The site is a face of β-strands edged by loops, where exposed hydrophobic side chains lie among acidic and basic ones. A binder has to cover the nonpolar patch without stranding the charges around it. The target is an archaeal alpha-galactosidase NEW3 domain-containing protein, possibly just one domain of it, and the binder is a three-helix miniprotein of 70 residues.

Target: MGVLDGLLGKGEEAAAVPGLPFNISTSLRPVRLNARKESSLEVLVAVKNVTDSQIMVSVSAEVPPSLGFENLGITRIKEIRIGELPAKKEKTVSFSVSSSSQTPAGVYSILIVVSHHYRDYSHVQNYAKKTVEIRAV

Starting binder: NIPILSLPEQKAVARRARAISDRLLDARRKSTDPAERERLKEAWEDLFISFLLFRAAQGAIVLEELEADQ

In silico complex, binder last:
Amino acid sequence: MGVLDGLLGKGEEAAAVPGLPFNISTSLRPVRLNARKESSLEVLVAVKNVTDSQIMVSVSAEVPPSLGFENLGITRIKEIRIGELPAKKEKTVSFSVSSSSQTPAGVYSILIVVSHHYRDYSHVQNYAKKTVEIRAV
Amino acid sequence: NIPILSLPEQKAVARRARAISDRLLDARRKSTDPAERERLKEAWEDLFISFLLFRAAQGAIVLEELEADQ
Repeated sequence: MGVLDGLLGKGEEAAAVPGLPFNISTSLRPVRLNARKESSLEVLVAVKNVTDSQIMVSVSAEVPPSLGFENLGITRIKEIRIGELPAKKEKTVSFSVSSSSQTPAGVYSILIVVSHHYRDYSHVQNYAKKTVEIRAV
Repeated sequence: NIPILSLPEQKAVARRARAISDRLLDARRKSTDPAERERLKEAWEDLFISFLLFRAAQGAIVLEELEADQ
């Protein structure tokens, strides 16, 4: 196993953003989709609370038109509410991204947004974004 | 500062945001100019973030949920 992050299908490691209470890391499993046929992969999003306090977080993702979170490509935005993330703990969530017979070969950008909430999910204190590229071959 | 909209108005915003997002991504896929590709990516990211903030402020409904509900 290589020791280089991101080499074997792991996504970009996110650098800590000053003032944010969390870090984002992404990876793919498997590393590629099939073009022009039904296939899927998991986008794994790890969110680590880097503070001494519990935080409330959510993770949202958007896929481009040729991909979907379901086989038919109908669902292009998905939100996972992590809830309370204890101090110094990490939670990994996954988004199942699908291709279809209508998916051309190419590179597709998936946008991930992790939000830090206060009181409830209608209040956003901070957020960070991360783009993940997925190849369909 | 965003007023609370009716459900039909929220659905209209979501459909418009999705349409714009699709056009930005399509334009980016077709562009061979690295600077233009970066500008289109940034516009796409800004749009999605604005939509998420809008949705949060409305107490609100994910895009797929709005379309499913008619």

All structures here are computed predictions, and the outcomes come from scoring their interfaces rather than from measurement. Each round mutates the working design, the best binder so far, and is compared with it. Residues belong to the binder unless marked as the target's.

## Round 1: F48L

F48L, in helix 2, is predicted to be very harmful. Phe48 lies against target Ser60, Ala61, Glu62, Ile77, Leu111 and Val113, whereas the leucine variant cannot be placed reliably. Leucine is hydrophobic too, but probably too small to cover this patch as a flat ring does.

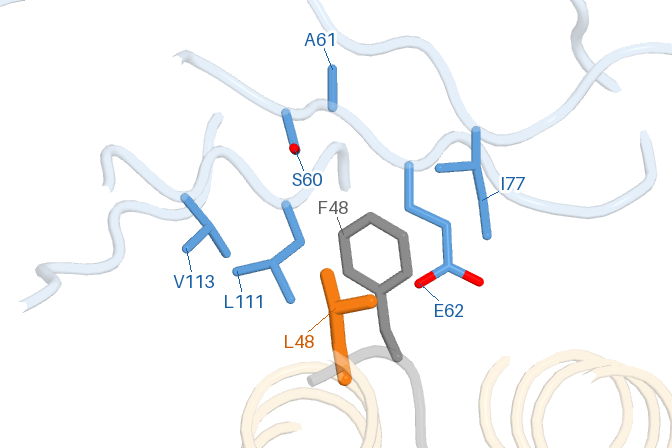
F48L beside target Ile77, Leu111 and Val113, with the old side chain gray, the new one orange and the target's residues blue. These views use one predicted model apiece and draw its polar contacts as dashes; a bond that most other predictions lack is treated as absent in the text.

## Round 2: W44R, A57P, V62K

With W44R, A57P and V62K, computed binding goes up, and this becomes the working design. In helix 2, Trp44 hydrogen-bonds to target Glu62 and rests on the strand around target Leu111; Arg44 trades that for a salt bridge to the same glutamate. Positions 57 and 62 only graze the target, before and after. Leu63 and Glu64 also gain hydrogen bonds to target Glu79. The salt bridge may help, but no mutation is tested alone.

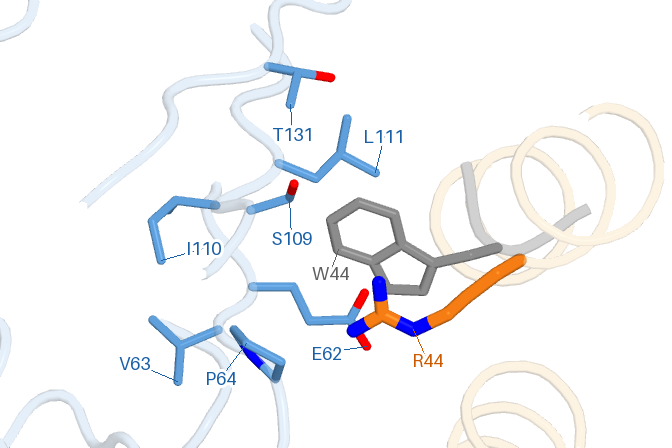
W44R near target Glu62, Ser109 and Leu111.

## Round 3: E45N, F48R, P57L

The helix 2 mutations E45N, F48R and P57L are far inferior by the score, leaving no dependable binding mode. Asn45 cannot replace the salt bridge from Glu45 to target Lys129, and Arg48 would put a charge on the hydrophobic patch. Either could be responsible; Pro57 has little contact to lose.

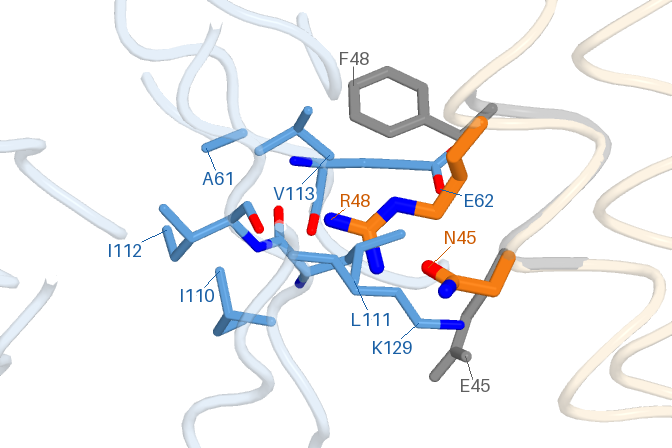
F48R and E45N laid onto the earlier pose, near target Leu111, Val113 and Lys129.

## Round 4: D22N, G59Y

Computed binding drops sharply with D22N and G59Y, and the binder's position becomes uncertain. Asn22, in helix 1, lacks the charge that pairs Asp22 with target Arg76. Gly59 makes no lasting contact, but its loop may need a backbone shape that tyrosine adopts poorly.

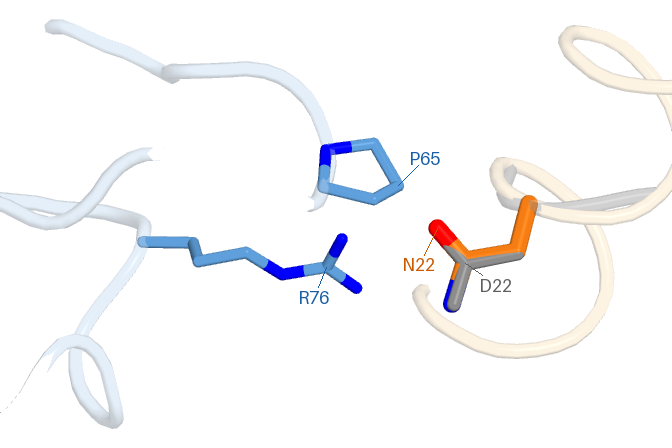
D22N laid onto the earlier pose, near target Pro65 and Arg76.

## Round 5: R18Q, F48Q

Together, R18Q and F48Q are predicted to be very harmful, and no convincing complex emerges. Arg18, in helix 1, hydrogen-bonds to the backbone of target Ile74 and lies against target Arg76 despite their like charges. Glutamine may not reach as well, though replacing Phe48 with a polar residue could suffice to explain the loss.

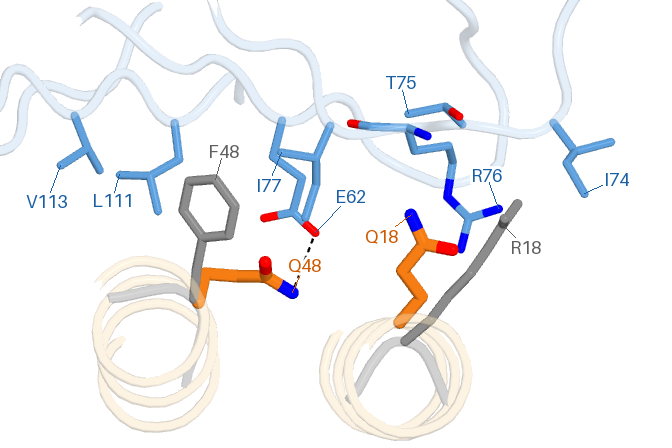
F48Q and R18Q near target Ile74, Arg76, Leu111 and Val113.

## Round 6: R18P, F51L

The variant with R18P and F51L is far inferior by the score and has no reliable placement. Proline removes the Arg18 side chain's hydrogen bond and probably distorts helix 1. Phe51, in helix 2, only brushes target Ile77, which makes proline the likelier cause.

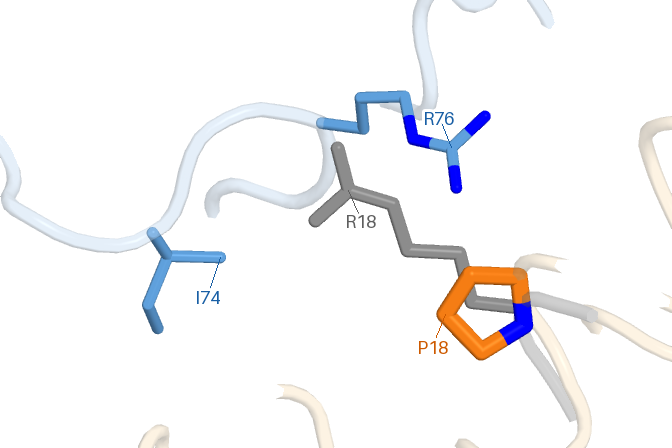
R18P beside target Ile74 and Arg76.

## Round 7: A60E, E67I

A60E and E67I send computed binding steeply down. In the loop after helix 2, Glu60 forms a salt bridge to target Arg81 in place of a backbone hydrogen bond. In helix 3, Ile67 still touches target Thr75 and Ile77 but cannot make the hydrogen bonds from Glu67 to the backbone of target Arg76 and Ile77. Those from Leu63 and Glu64 to target Glu79 vanish too. One new ion pair apparently cannot repay this lost network.

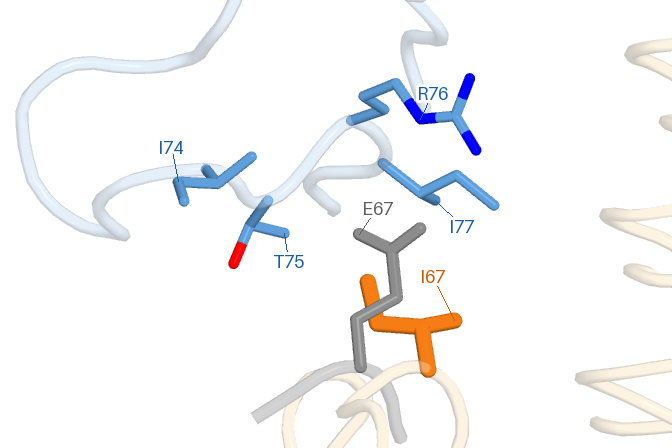
E67I beside target Thr75, Arg76 and Ile77.

## Round 8: I61Q

On its own, I61Q is predicted to be very harmful, and the complex is no longer modelled with confidence. Ile61, a loop residue, hardly reaches target Arg81, so contacts do not explain this. It may support the binder's own fold.

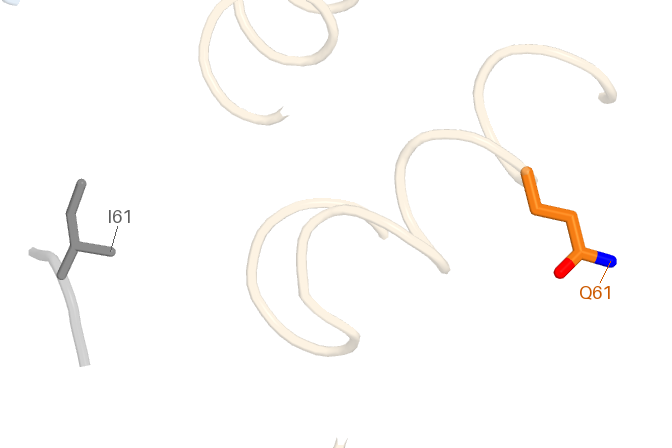
I61Q laid onto the earlier pose, with no target residue close enough to draw.

## Round 9: F48D

Computed binding falls a long way with F48D, which yields no trustworthy arrangement. Aspartate would strip the ring from target Ile77, Leu111 and Val113 and bury a negative charge near target Glu62, both probably costly.

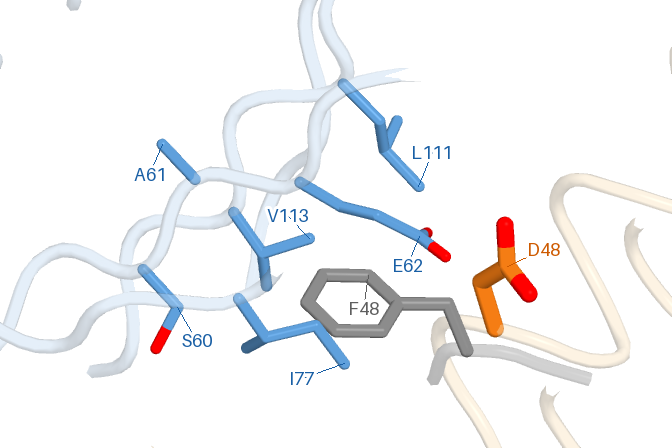
F48D among target Glu62, Ile77, Leu111 and Val113.

## Round 10: R18S, F51L

R18S with F51L is inferior by the score. Ser18 hydrogen-bonds to target Arg76 but loses arginine's link to the backbone of target Ile74, and Leu51 loses the light touch on target Ile77. The binder still docks, which points to proline as the main problem in round 6.

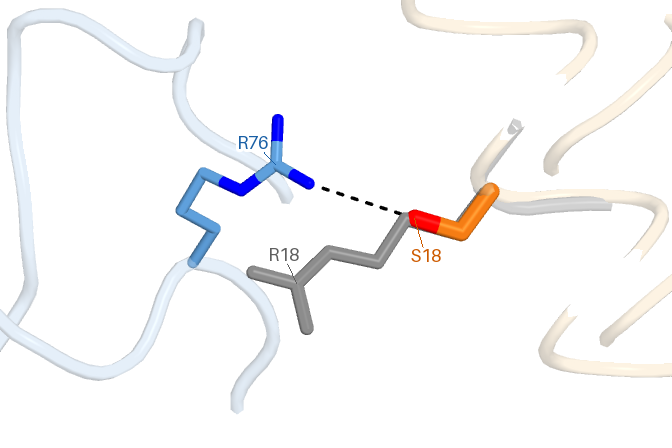
R18S beside target Arg76, with the old binder laid onto the new pose.

## Round 11: R55V, L63S

The pair R55V and L63S is predicted to be strongly harmful. Val55, in helix 2, gives up the salt bridge from Arg55 to target Glu79. Ser63, in helix 3, hydrogen-bonds to that glutamate but abandons leucine's packing on target Ile77 and Lys78. The binder shifts, and Arg18 and Ala56 lose their hydrogen bonds, suggesting that one or both original side chains hold it in register.

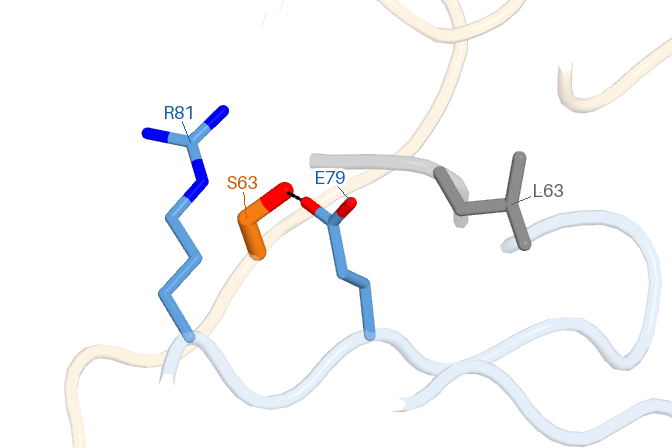
L63S near target Glu79 and Arg81, with the old binder laid onto the new pose.

## Round 12: A17K

A17K is predicted to be helpful and joins the working design. Ala17, in helix 1, makes no lasting contact, while the longer lysine reaches target Glu62 and forms a salt bridge. That acid now has a partner in Lys17 as well as Arg44, the likely source of the gain.

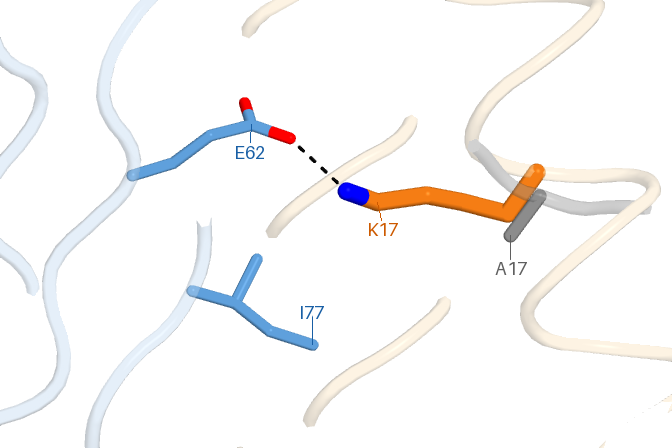
A17K near target Glu62 and Ile77.

## Round 13: D46L, L53I

Computed binding goes down with D46L and L53I, both in helix 2. Leu46 loses a marginal contact with target Lys129. Leu53 rests on target Val124, whereas Ile53 merely skims target Tyr127. Phe48 also leaves target Ile77, and Ala56 loses its hydrogen bond to target Ser122, so the helix may seat less well.

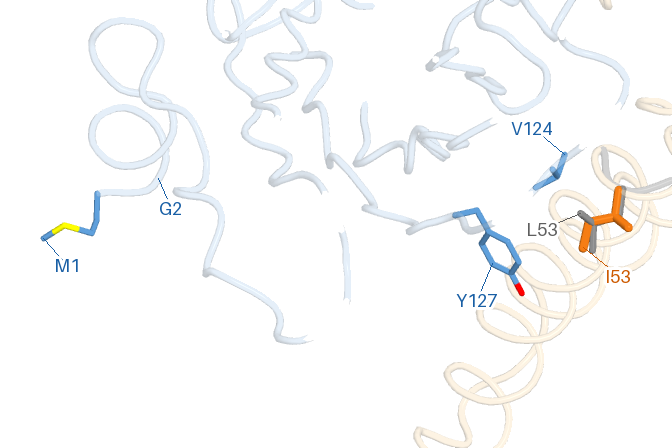
L53I near target Val124 and Tyr127.

## Round 14: L52F

L52F is far inferior by the score, with no credible docking. Leu52, a turn along from Phe48, fits against target Ser60 and Val113. The bulkier ring probably finds no room there.

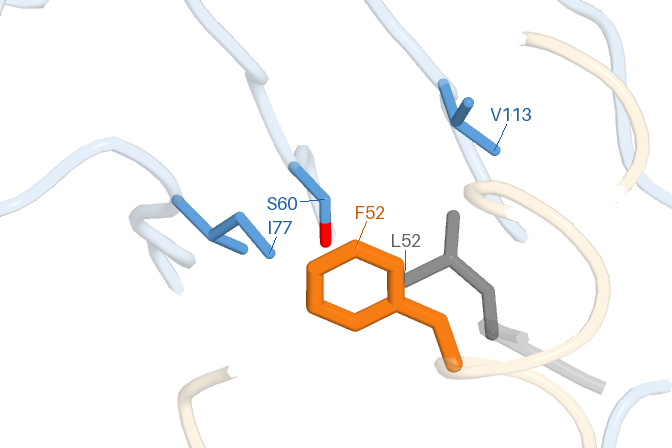
L52F beside target Ser60, Ile77 and Val113.

## Round 15: L63I

L63I is predicted to be harmless but no improvement, so leucine stays. Ile63 keeps the contact with target Ile77 and loses those with target Lys78 and Glu79, suggesting that the hydrophobic contact matters most.

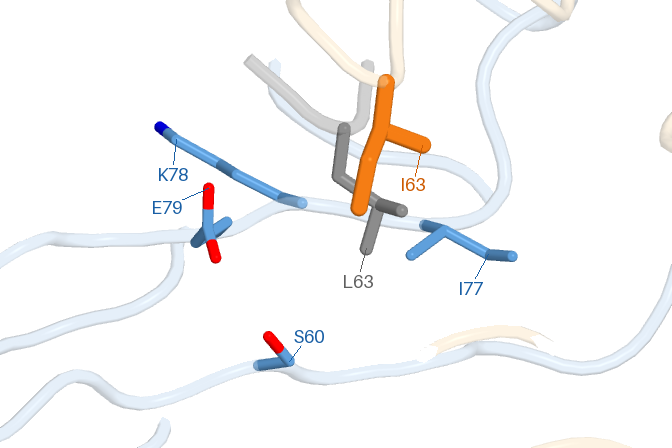
L63I beside target Ile77, Lys78 and Glu79.

## Round 16: R18E, R44V, I49L

With R18E, R44V and I49L, computed binding plunges and the placement is unreliable. Glu18 might seem a better match for target Arg76, but it cannot donate a hydrogen bond to the backbone of target Ile74. Val44 forfeits the salt bridge to target Glu62, and Leu49 reshapes a side chain that rests on target Tyr127 and Lys129. Their shares cannot be separated.

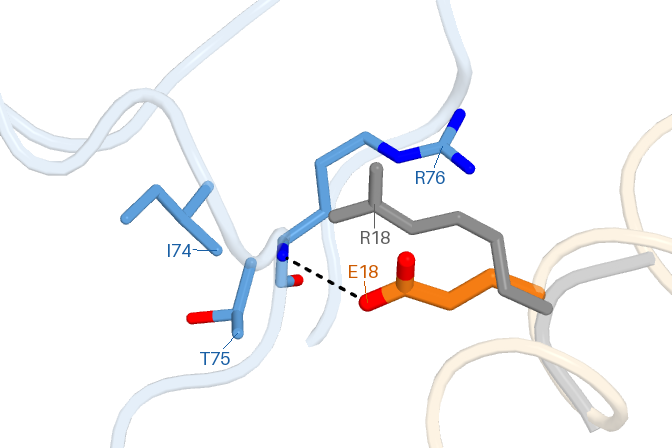
R18E near target Ile74, Thr75 and Arg76.

## Round 17: K41N, E67D

The combination of K41N and E67D is inferior by the score. Asn41, in helix 2, just grazes target Leu111 and Thr131, where lysine has no stable contact. Asp67 keeps the hydrogen bonds to the backbone of target Arg76 and Ile77, and Arg44 and Asp46 even gain interactions. The contacts leave the decline unexplained.

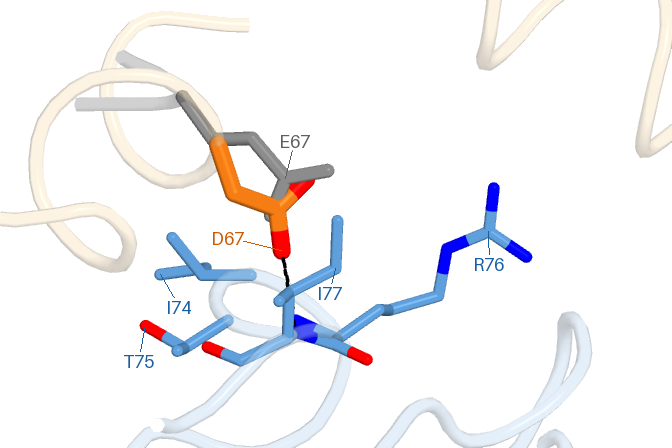
E67D beside target Arg76 and Ile77, with the old binder laid onto the new pose.

## Round 18: K41N, R44K

K41N and R44K raise computed binding, and both enter the working design. Position 41 stays clear of the target, and Lys44 keeps the salt bridge to target Glu62. Lysine may fit better there, but the contacts show no cause and neither mutation is isolated.

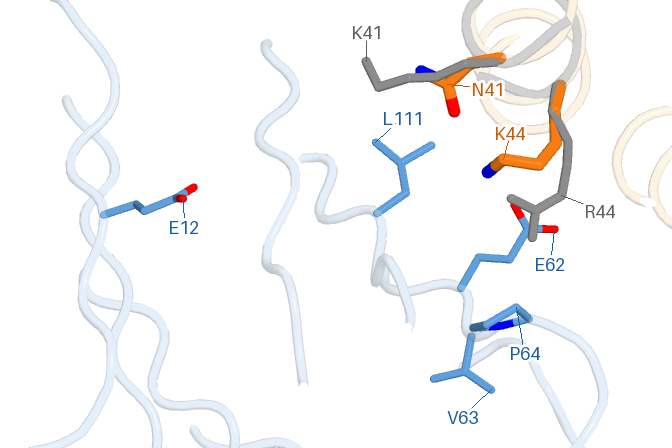
R44K and K41N near target Glu62, Pro64 and Leu111.

## Round 19: K44R, L53S, E64Q

K44R, L53S and E64Q are predicted to be very harmful, leaving the binding mode unresolved. Arg44 is compatible with earlier working designs, so suspicion falls on the others. Ser53 removes hydrophobic cover from target Val124, and Gln64 neutralizes a helix 3 glutamate that lies against target Lys78 and hydrogen-bonds to the backbone of target Glu79.

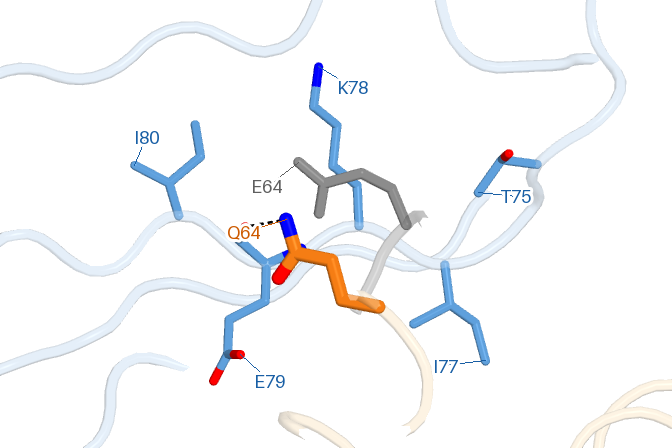
E64Q near target Lys78 and Glu79.

## What the predictions favor

The best design comes from round 18 and is far superior to the start by the score, with a confidently predicted interface. It carries A17K, K41N, W44K, A57P and V62K.

Final binder: NIPILSLPEQKAVARRKRAISDRLLDARRKSTDPAERERLNEAKEDLFISFLLFRAPQGAIKLEELEADQ

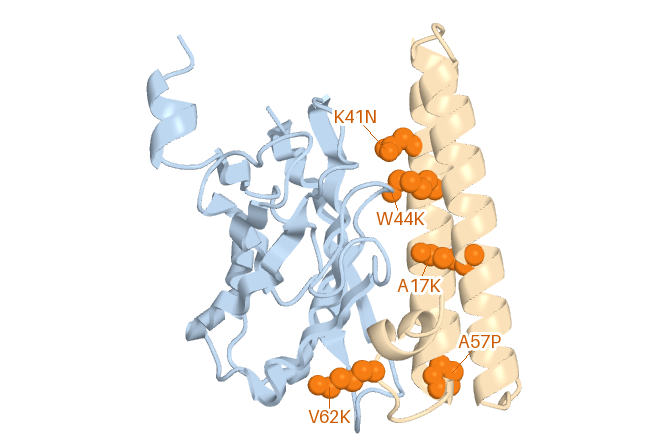
The final complex, with the target pale blue, the binder pale orange and side chains that differ from the start as orange spheres.

The predictions favor a closely fitted hydrophobic center: phenylalanine at 48 over target Ile77, Leu111 and Val113, with leucine at 52 beside it. Leu53 covers target Val124, and leucine or isoleucine at 63 covers target Ile77.

Around this center, they favor complementary charges. Lysines at 17 and 44 meet target Glu62, Asp22 meets target Arg76, Glu45 meets target Lys129, and Arg55 meets target Glu79. Arg18, Glu64 and Glu67 hydrogen-bond to the target's backbone. Of these polar residues, only Lys17 is supported by a single mutation.

The models argue against smaller or polar residues at 48, extra bulk at 52, proline within helix 1, and trading backbone hydrogen bonds for an ion pair. They also warn against assuming that a loop residue with little target contact, such as Ile61, is free to change.